Tuning a nanobody against an amoebal FERM domain protein

The target is a FERM domain-containing protein from Entamoeba histolytica, possibly just one domain of it: MTKVVTMRIRFPKTYPVIYKTLRVDGELTVKASIEFIAEALHMPPEDGIGLYLPSAKKWLDNGTTLATYQEDIGEEVCLIHF

The starting binder is a nanobody of 124 residues: QVQLQESGGGLVQAGDSLRLSCAASGRTSSINTVGWFRQAPGKEREFVAGINLRSGSTHYADFVKGRFTISRDNVKNTVYLQMNSLKPEDTAVYYCAADHLSLYIDEPIFADYWGQGTQVTVSS

This is the structural model for those sequences.
């Protein structure tokens, strides 16, 4: 069974959605999650974009699974450019 | 935009079967997940079953395991809920719901699109 992570995401101004709460596959890496979301929204792949956690004032590591951050992600996460 | 229309509800007796259909129209190629929810009078809307349209993966609420099956017909843009061994406690309005981002929708907050619902009544 796939671990599922709930994320409340604030999107960049260039995306067709501003804010959304999602069930995401927690076994994906942060980078793979960003790519999945972009594909689902018909957005091109981008360099220099990541997930930022404002409550902890840190960027989520692209190579780490979302499930690793599961206890941290309970609040808003920002998809933004560095 | 996506429109969802449920059909197949009705009055049946305990032990009977029904098949519900959820037909999608509009920009259906962007839908990632479809789910069925139900709401009995005086109760909150609860998750029944869901399917990921990209992978075909299915998941079910605990109370449903073994009795209901969710499936899809991608050609017709239709998702089905086969309900077997119906019980009076299954009586509810059944709603189809969809979302284009979430992996699956097991709570109403994760669904952007909803149908109007179809009544299922199971008499004892």
């Amino acid at each position: 069974m796939t671990k599922v992570v709930t994320m409340r995401i604030r999107f960049p101004k260039t995306y067709p959605v501003i804010y959304k709460t999602l069930r995401v596959d927690g076994e994906l890496t942060v980078k793979a999650s960003i790519e999945f979301i972009a594909e689902a929204l018909h957005m091109p792949p981008e360099d220099g974009i990541g997930l930022y956690l404002p409550s902890a004032k840190k960027w989520l590591d692209n190579g780490t699974t979302l499930a690793t951050y599961q206890e941290d992600i309970g609040e808003e996460v920002c998809l933004i450019h560095f | 935009q996506v429109q969802l229309q449920e059909s197949g509800g009705g009055l049946v007796q305990a032990g009977d079967s029904l098949r519900l259909s959820c037909a999608a129209s509009g920009r259906t190629s962007s839908i990632n997940t479809v789910g069925w929810f139900r709401q009995a009078p005086g109760k909150e809307r609860e998750f029944v079953a869901g399917i990921n349209l990209r992978s075909g993966s299915t998941h079910y609420a605990d109370f449903v395991k073994g009795r209901f099956t969710i499936s899809r017909d991608n050609v017709k843009n239709t998702v089905y809920l086969q309900m077997n061994s119906l019980k009076p406690e299954d009586t509810a309005v059944y709603y189809c719901a969809a979302d284009h981002l979430s992996l699956y929708i097991d709570e109403p907050i994760f669904a952007d699109y909803w149908g109007q619902g179809t009544q299922v009544t199971v008499s004892s």

The site on the target includes strand residues Val4, Thr6, Phe11 and the run from Lys20 to Asp25, helical residues Phe36, Ile37, Ala40 and Leu41, and loop residues Val17 and His42. Every structure and binding outcome here comes from computer prediction, not experiment. Mutations are always in the nanobody, whose binding loops are CDR1, CDR2 and CDR3, and numbering runs straight along each chain, with no antibody scheme.

Round 1 changes tyrosine 104 to phenylalanine and aspartate 106 to asparagine, both in CDR3, and the nanobody is predicted to bind worse than the starting design. One mutation removes a hydroxyl and the other a negative charge. Neither design settles into a reliable position on the target, so no contacts explain the drop.

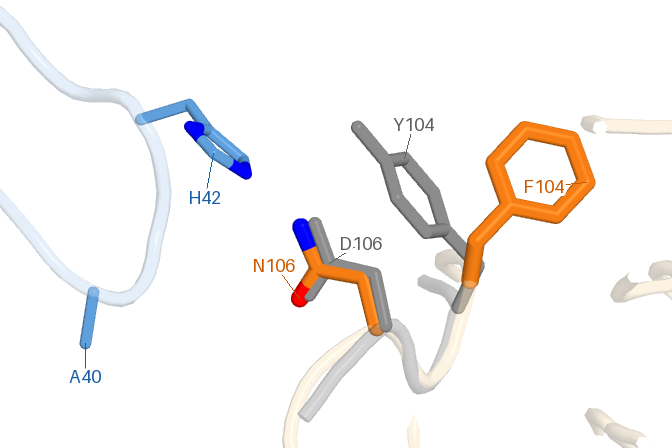
Tyrosine 104 to phenylalanine and aspartate 106 to asparagine near target Ala40 and His42, with the old binder laid onto the new pose, old side chains in gray, new in orange and target residues in blue. In every panel, a dashed line is a polar contact in that particular model; the text follows the consensus of the predictions, so the two can differ.

Round 2 takes asparagine 32 to glutamate in CDR1 and aspartate 106 to tyrosine in CDR3. Predicted affinity falls below that of the start. One loop gains a negative charge while the other trades one for an aromatic ring, but the placement remains too uncertain to blame either.

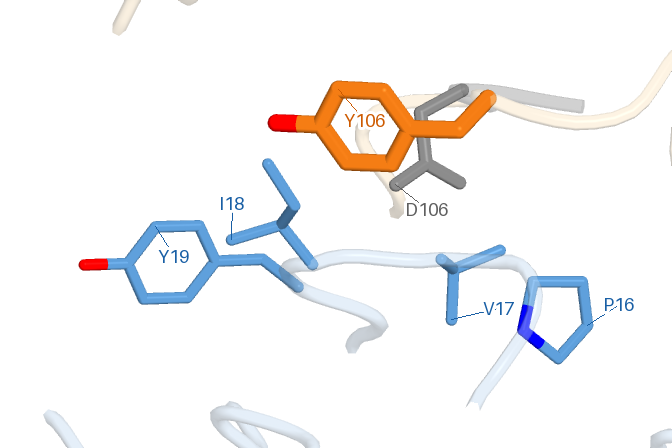
Aspartate 106 to tyrosine by target Pro16, Val17, Ile18 and Tyr19, with the old binder laid onto the new pose.

Round 3 sets isoleucine 105 to valine against the start: weaker, by prediction. This CDR3 side chain stays branched and hydrophobic and loses just one carbon. With no dependable pose, the reason is unclear.

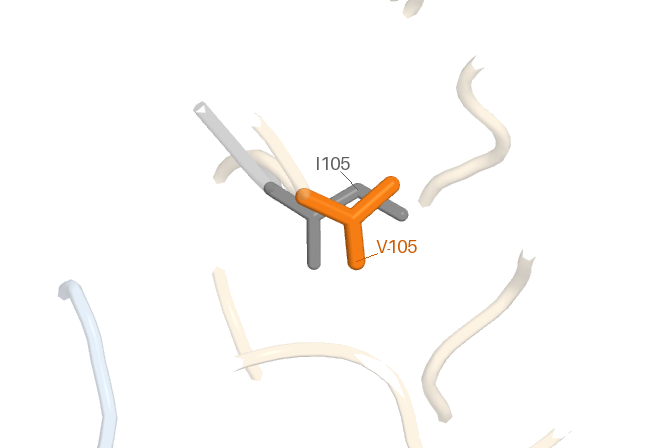
Isoleucine 105 to valine, with no target residue close enough to draw.

In round 4, if arginine 54 goes to isoleucine, the nanobody is expected to bind worse. CDR2 swaps a long, positive side chain for a compact, greasy one, and again there is no trustworthy interface to interpret.

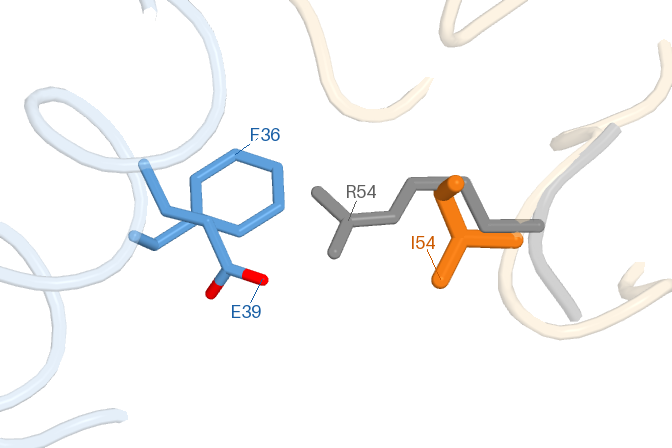
Arginine 54 to isoleucine beside target Phe36 and Glu39.

Round 5 brings leucine 103 to valine in CDR3, and predicted affinity holds about level. The side chain is shorter and branches closer to the backbone, but the binder's position is still unresolved. The starting sequence remains the best design so far.

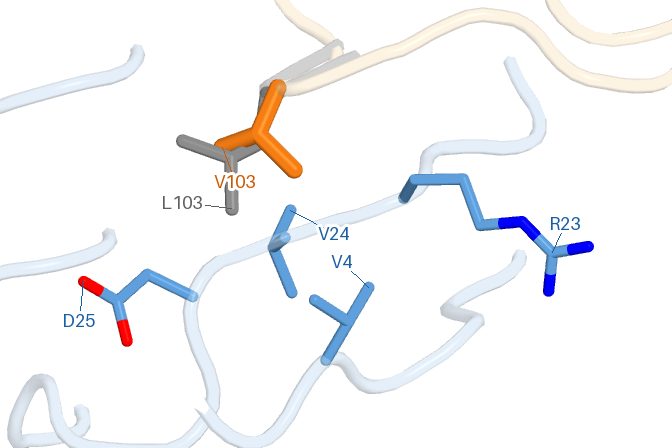
Leucine 103 to valine with target Val4, Arg23, Val24 and Asp25.

Round 6 compares histidine 100 to arginine with the start: stronger in the model, and the mutation is carried forward. A credible pose now appears, with this CDR3 arginine just grazing the target's Val17, Ala40 and Leu41. Such light contact hardly explains the gain. Arginine is longer and more reliably charged than histidine, and it may help by settling the loop into a shape that fits.

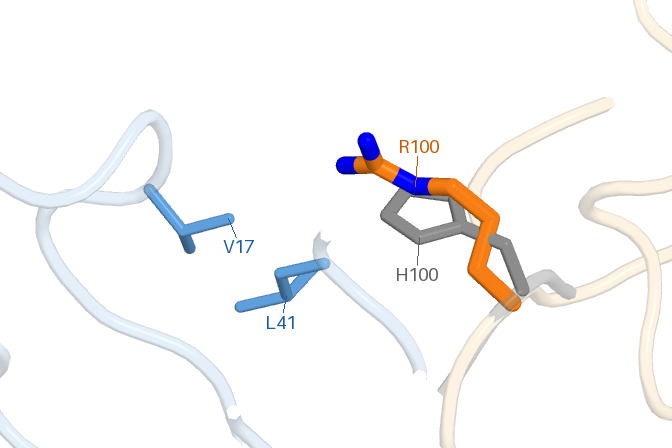
Histidine 100 to arginine near target Val17 and Leu41.

In round 7, with leucine 101 to lysine and aspartate 112 to serine, both in CDR3, the nanobody is predicted to bind far worse than the best design so far. Leu101 had nestled against the target's Lys20, Leu22, Ile37 and Leu41, a largely hydrophobic patch between strand and helix. Asp112 had formed a salt bridge, a pairing of opposite charges, with that same Lys20. The variant puts a charge into the greasy patch and removes the bridging acid, and either could explain why it has no reliable pose.

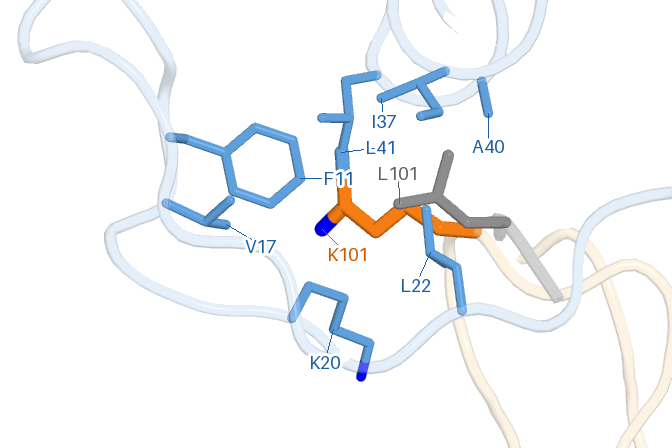
Leucine 101 to lysine among target Phe11, Val17, Lys20, Leu22, Ile37, Ala40 and Leu41.

Round 8 tries isoleucine 109 to serine in CDR3, and modelled affinity drops. Ile109 only brushed the target's Thr21, yet with serine the whole placement becomes uncertain. That faint contact is a poor explanation, so the effect may run through the shape of the loop.

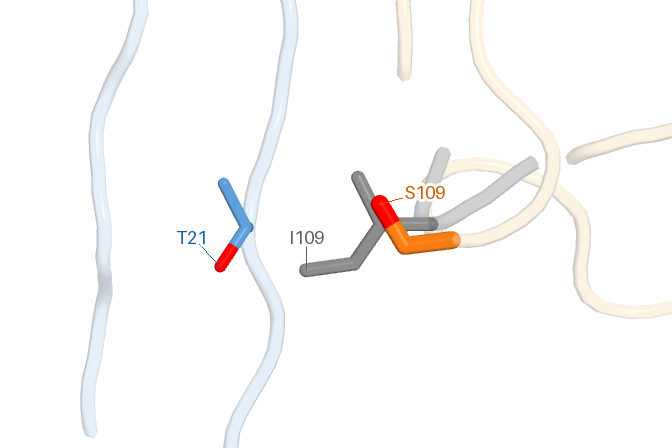
Isoleucine 109 to serine next to target Thr21.

Round 9 pairs arginine 100 to isoleucine with isoleucine 109 to alanine: predicted to be much weaker than the best design so far. The light touches on the target's Val17, Ala40, Leu41 and Thr21 give way to an unresolved pose. Both positions have already proved sensitive on their own, so the loss cannot be assigned to one.

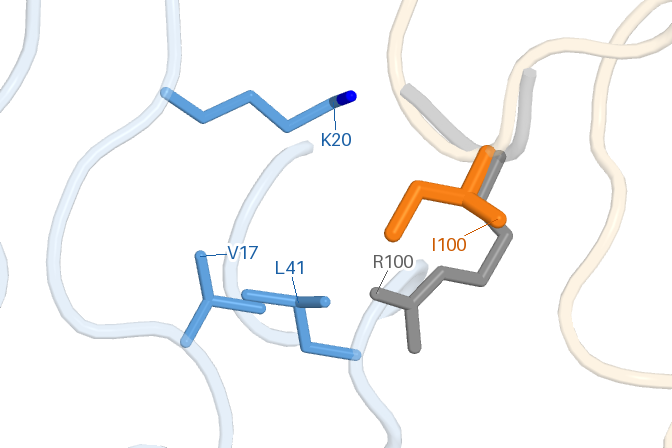
Arginine 100 to isoleucine near target Val17, Lys20 and Leu41.

If round 10's leucine 101 to glutamate and leucine 103 to serine are made, binding is expected to be far worse. Leu101 filled the hydrophobic patch, while Leu103 rested against the target's Asp25 and made a backbone-to-backbone hydrogen bond with its Arg23. Serine could keep that bond in principle, but no convincing pose survives. Losing two hydrophobic side chains, and putting a charge where Leu101 was packed, is a likely cause.

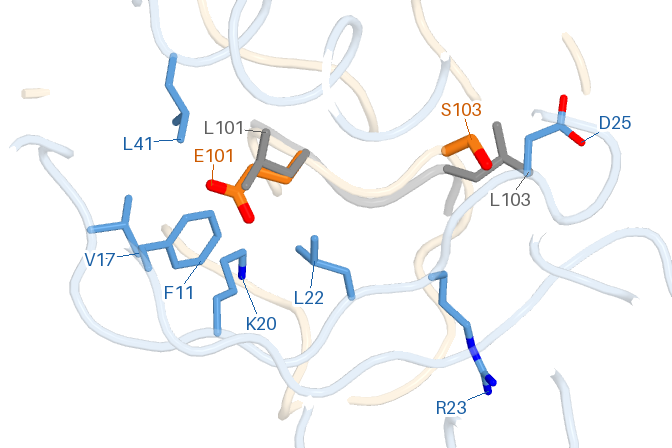
Leucine 101 to glutamate and leucine 103 to serine, laid onto the earlier pose with target Phe11, Val17, Lys20, Leu22, Arg23, Asp25 and Leu41.

Round 11 combines arginine 27 to lysine in CDR1 with aspartate 106 to asparagine, and computed affinity falls sharply. Arg27 had leaned on the target's His42 and hydrogen bonded to it, and Asp106 had a salt bridge with the target's Arg23. Lysine keeps the charge but offers fewer ways to hydrogen bond, while neutral asparagine cannot form a salt bridge. Mild as both look, together they leave the binder without a clear position.

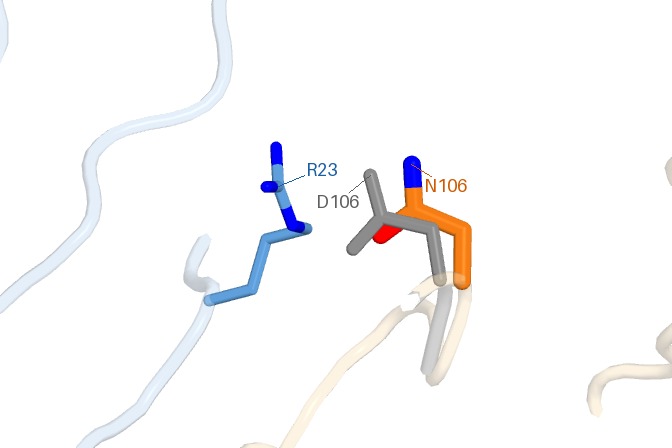
Aspartate 106 to asparagine beside target Arg23.

Round 12 returns to leucine 103 to valine, now alongside Arg100: stronger in the prediction, and this becomes the best design so far. Valine keeps the backbone hydrogen bond to the target's Arg23, and its packing extends from Asp25 to Val4, Arg23 and Val24. Valine favors an extended backbone, which may suit a loop lying along a target strand. The same mutation made little difference in round 5, perhaps because there was no settled interface for it to improve.

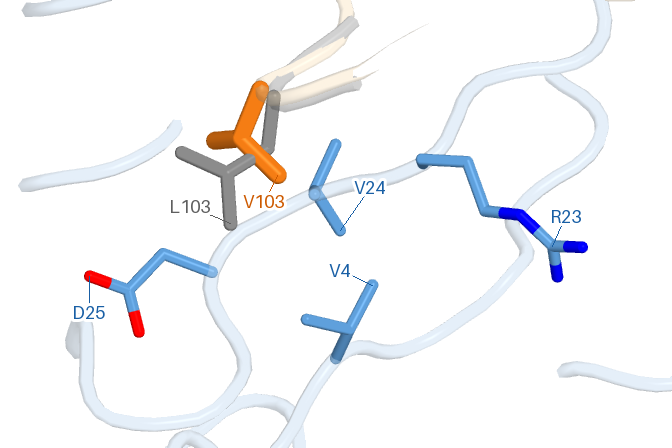
Leucine 103 to valine against target Val4, Arg23, Val24 and Asp25.

In round 13, with serine 102 to lysine and tyrosine 104 to arginine, the nanobody is predicted to bind far worse. Ser102 had sat against the target's Arg23 and hydrogen bonded to its backbone, while Tyr104 lay on Val4 and Arg23. The variant has no dependable pose. Two long, positive side chains beside a target arginine plausibly bring both repulsion and crowding.

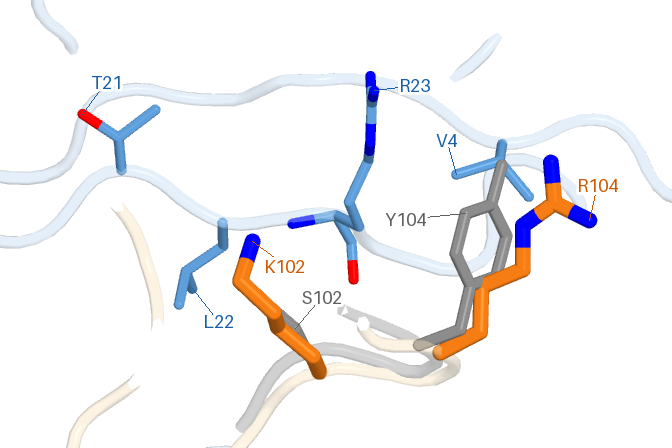
Serine 102 to lysine and tyrosine 104 to arginine, laid onto the earlier pose with target Val4, Thr21, Leu22 and Arg23.

Round 14 makes phenylalanine 110 to alanine and aspartate 112 to glutamine in CDR3, and predicted affinity drops steeply. Phe110 had spread across the target's Thr6, Thr21, Leu22 and Arg23, with a backbone hydrogen bond to Lys20. Alanine cannot cover that surface, and glutamine lacks the charge for the Lys20 salt bridge. The pose dissolves, though the share of each mutation is unknown.

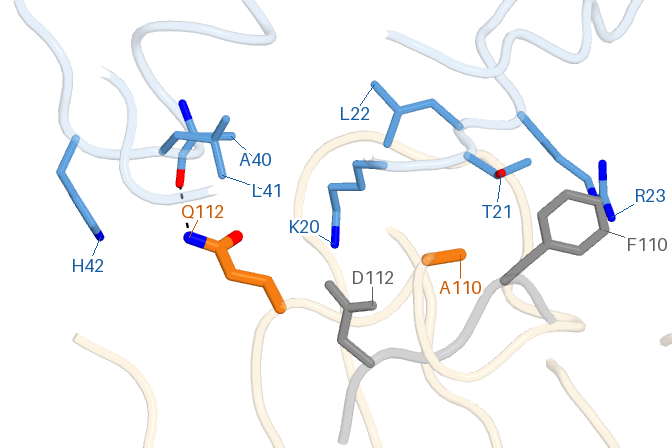
Phenylalanine 110 to alanine and aspartate 112 to glutamine with target Lys20, Thr21, Leu22, Arg23, Ala40, Leu41 and His42.

Round 15 weighs arginine 54 to proline and aspartate 112 to glutamate against the best design so far: weaker, as modelled. Proline gives up a faint contact with the target's Phe36 and restricts the CDR2 backbone. Glutamate keeps the negative charge, yet it only skims the target's Lys20, where aspartate had packed and formed a salt bridge. Length therefore seems to matter at 112, although the proline may also contribute to the loss.

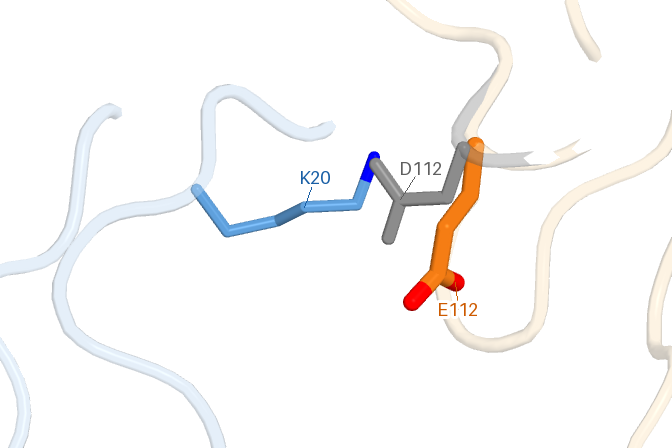
Aspartate 112 to glutamate next to target Lys20.

In round 16, if leucine 101 goes to tyrosine, the nanobody is expected to bind far worse. This mutation alone replaces the packing on the target's Lys20, Leu22, Ile37 and Leu41 with an uncertain pose. Together with the lysine and glutamate variants, it suggests a snug hydrophobic spot that takes neither a charge nor a large ring with a polar tip.

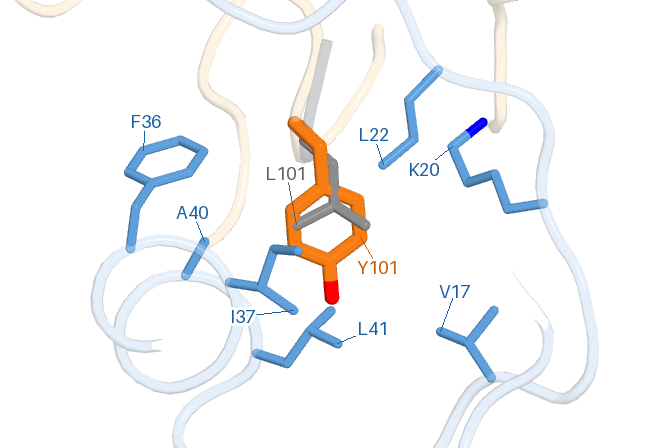
Leucine 101 to tyrosine, laid onto the earlier pose with target Val17, Lys20, Leu22, Phe36, Ile37, Ala40 and Leu41.

Round 17 changes aspartate 99 to tyrosine and phenylalanine 110 to methionine, both in CDR3, and computed affinity is greatly reduced. Asp99 had its own salt bridge to the target's Lys20, which tyrosine cannot make. Methionine is hydrophobic, but lacks the flat ring that Phe110 laid on the target's strands. Either change could account for the lost pose.

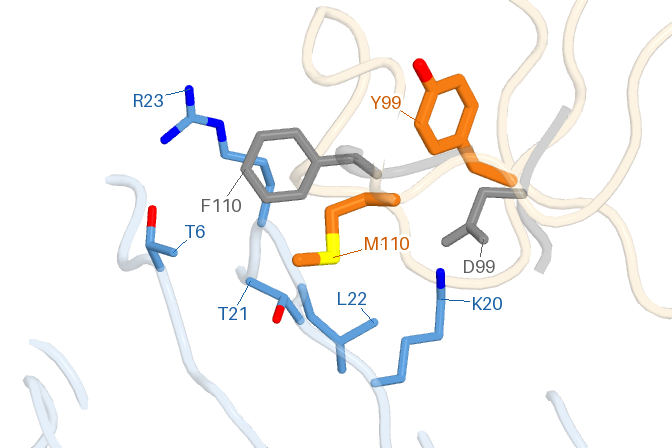
Phenylalanine 110 to methionine and aspartate 99 to tyrosine, laid onto the earlier pose with target Thr6, Lys20, Thr21, Leu22 and Arg23.

Round 18 sets tyrosine 104 to leucine and isoleucine 109 to glutamate against the best design so far: much stronger by prediction, and both are kept. Tyr104 had packed on the target's Val4 and Arg23, whereas leucine only grazes Arg23. Ile109 by now had no lasting contact, and glutamate just reaches the target's Thr21. Phe110 also loses its backbone hydrogen bond to Lys20. These contacts do not explain the gain. Perhaps the loop sits more comfortably, or extra negative charge suits a strand carrying Lys20 and Arg23, but neither mutation is tested alone.

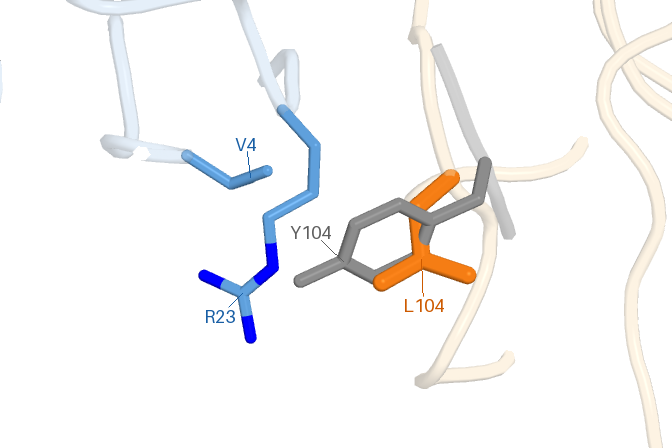
Tyrosine 104 to leucine beside target Val4 and Arg23.

In round 19, with isoleucine 31 to leucine in CDR1, the nanobody is predicted to bind about equally well. Neither side chain holds a contact with the target, which fits the neutral result, and Ile31 stays.

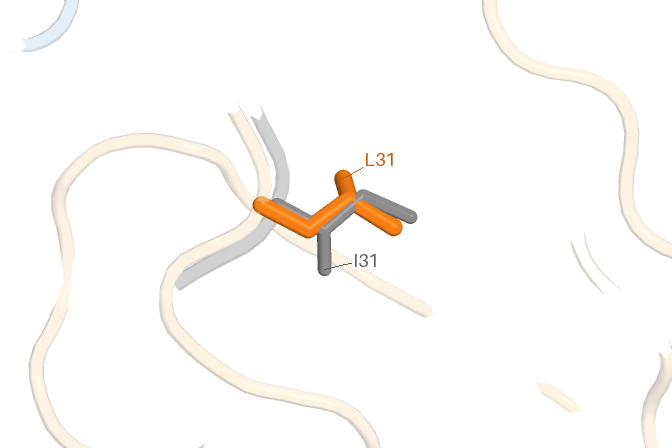
Isoleucine 31 to leucine, with no target residue near enough to draw.

The best design overall comes from round 18 and carries Arg100, Val103, Leu104 and Glu109, all in CDR3. It is predicted to bind far better than the start, though its modelled interface earns only moderate confidence. Its sequence is: QVQLQESGGGLVQAGDSLRLSCAASGRTSSINTVGWFRQAPGKEREFVAGINLRSGSTHYADFVKGRFTISRDNVKNTVYLQMNSLKPEDTAVYYCAADRLSVLIDEPEFADYWGQGTQVTVSS

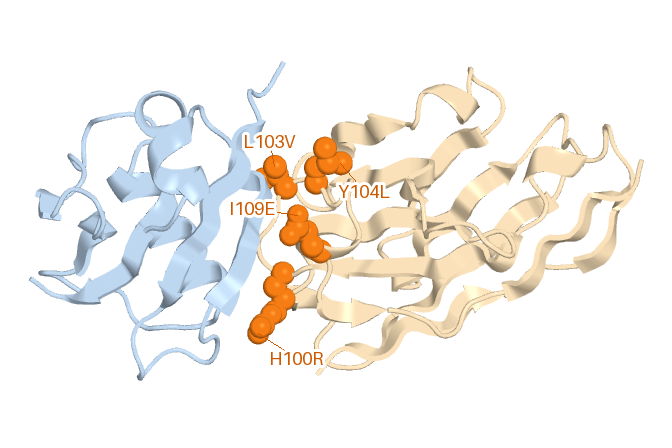
The final complex, with the target in pale blue, the binder in pale orange and the side chains that differ from the start as orange spheres.

For this target, the predictions favor a CDR3 that lies along the strand from Lys20 to Val24 and reaches toward the neighboring helix. They favor leucine at binder position 101 for the patch around target Leu22, Ile37 and Leu41, a small hydrogen-bonding serine at 102, valine at 103 with its backbone bonded to target Arg23, and a phenylalanine ring at 110. Aspartates at 99 and 112 pair with target Lys20, and another at 106 pairs with Arg23. Arginines at 100 and 54 rest on the target's Leu41 and Phe36. Leucine at 104 and glutamate at 109 are favored as a pair, despite touching little.

The clearest thing to avoid is a bulky aromatic at 101. With less certainty, since the mutations came in pairs, the predictions also disfavor a charge at 101, positive side chains at 102 and 104, losing the ring at 110, and neutralizing the aspartates or lengthening the one at 112.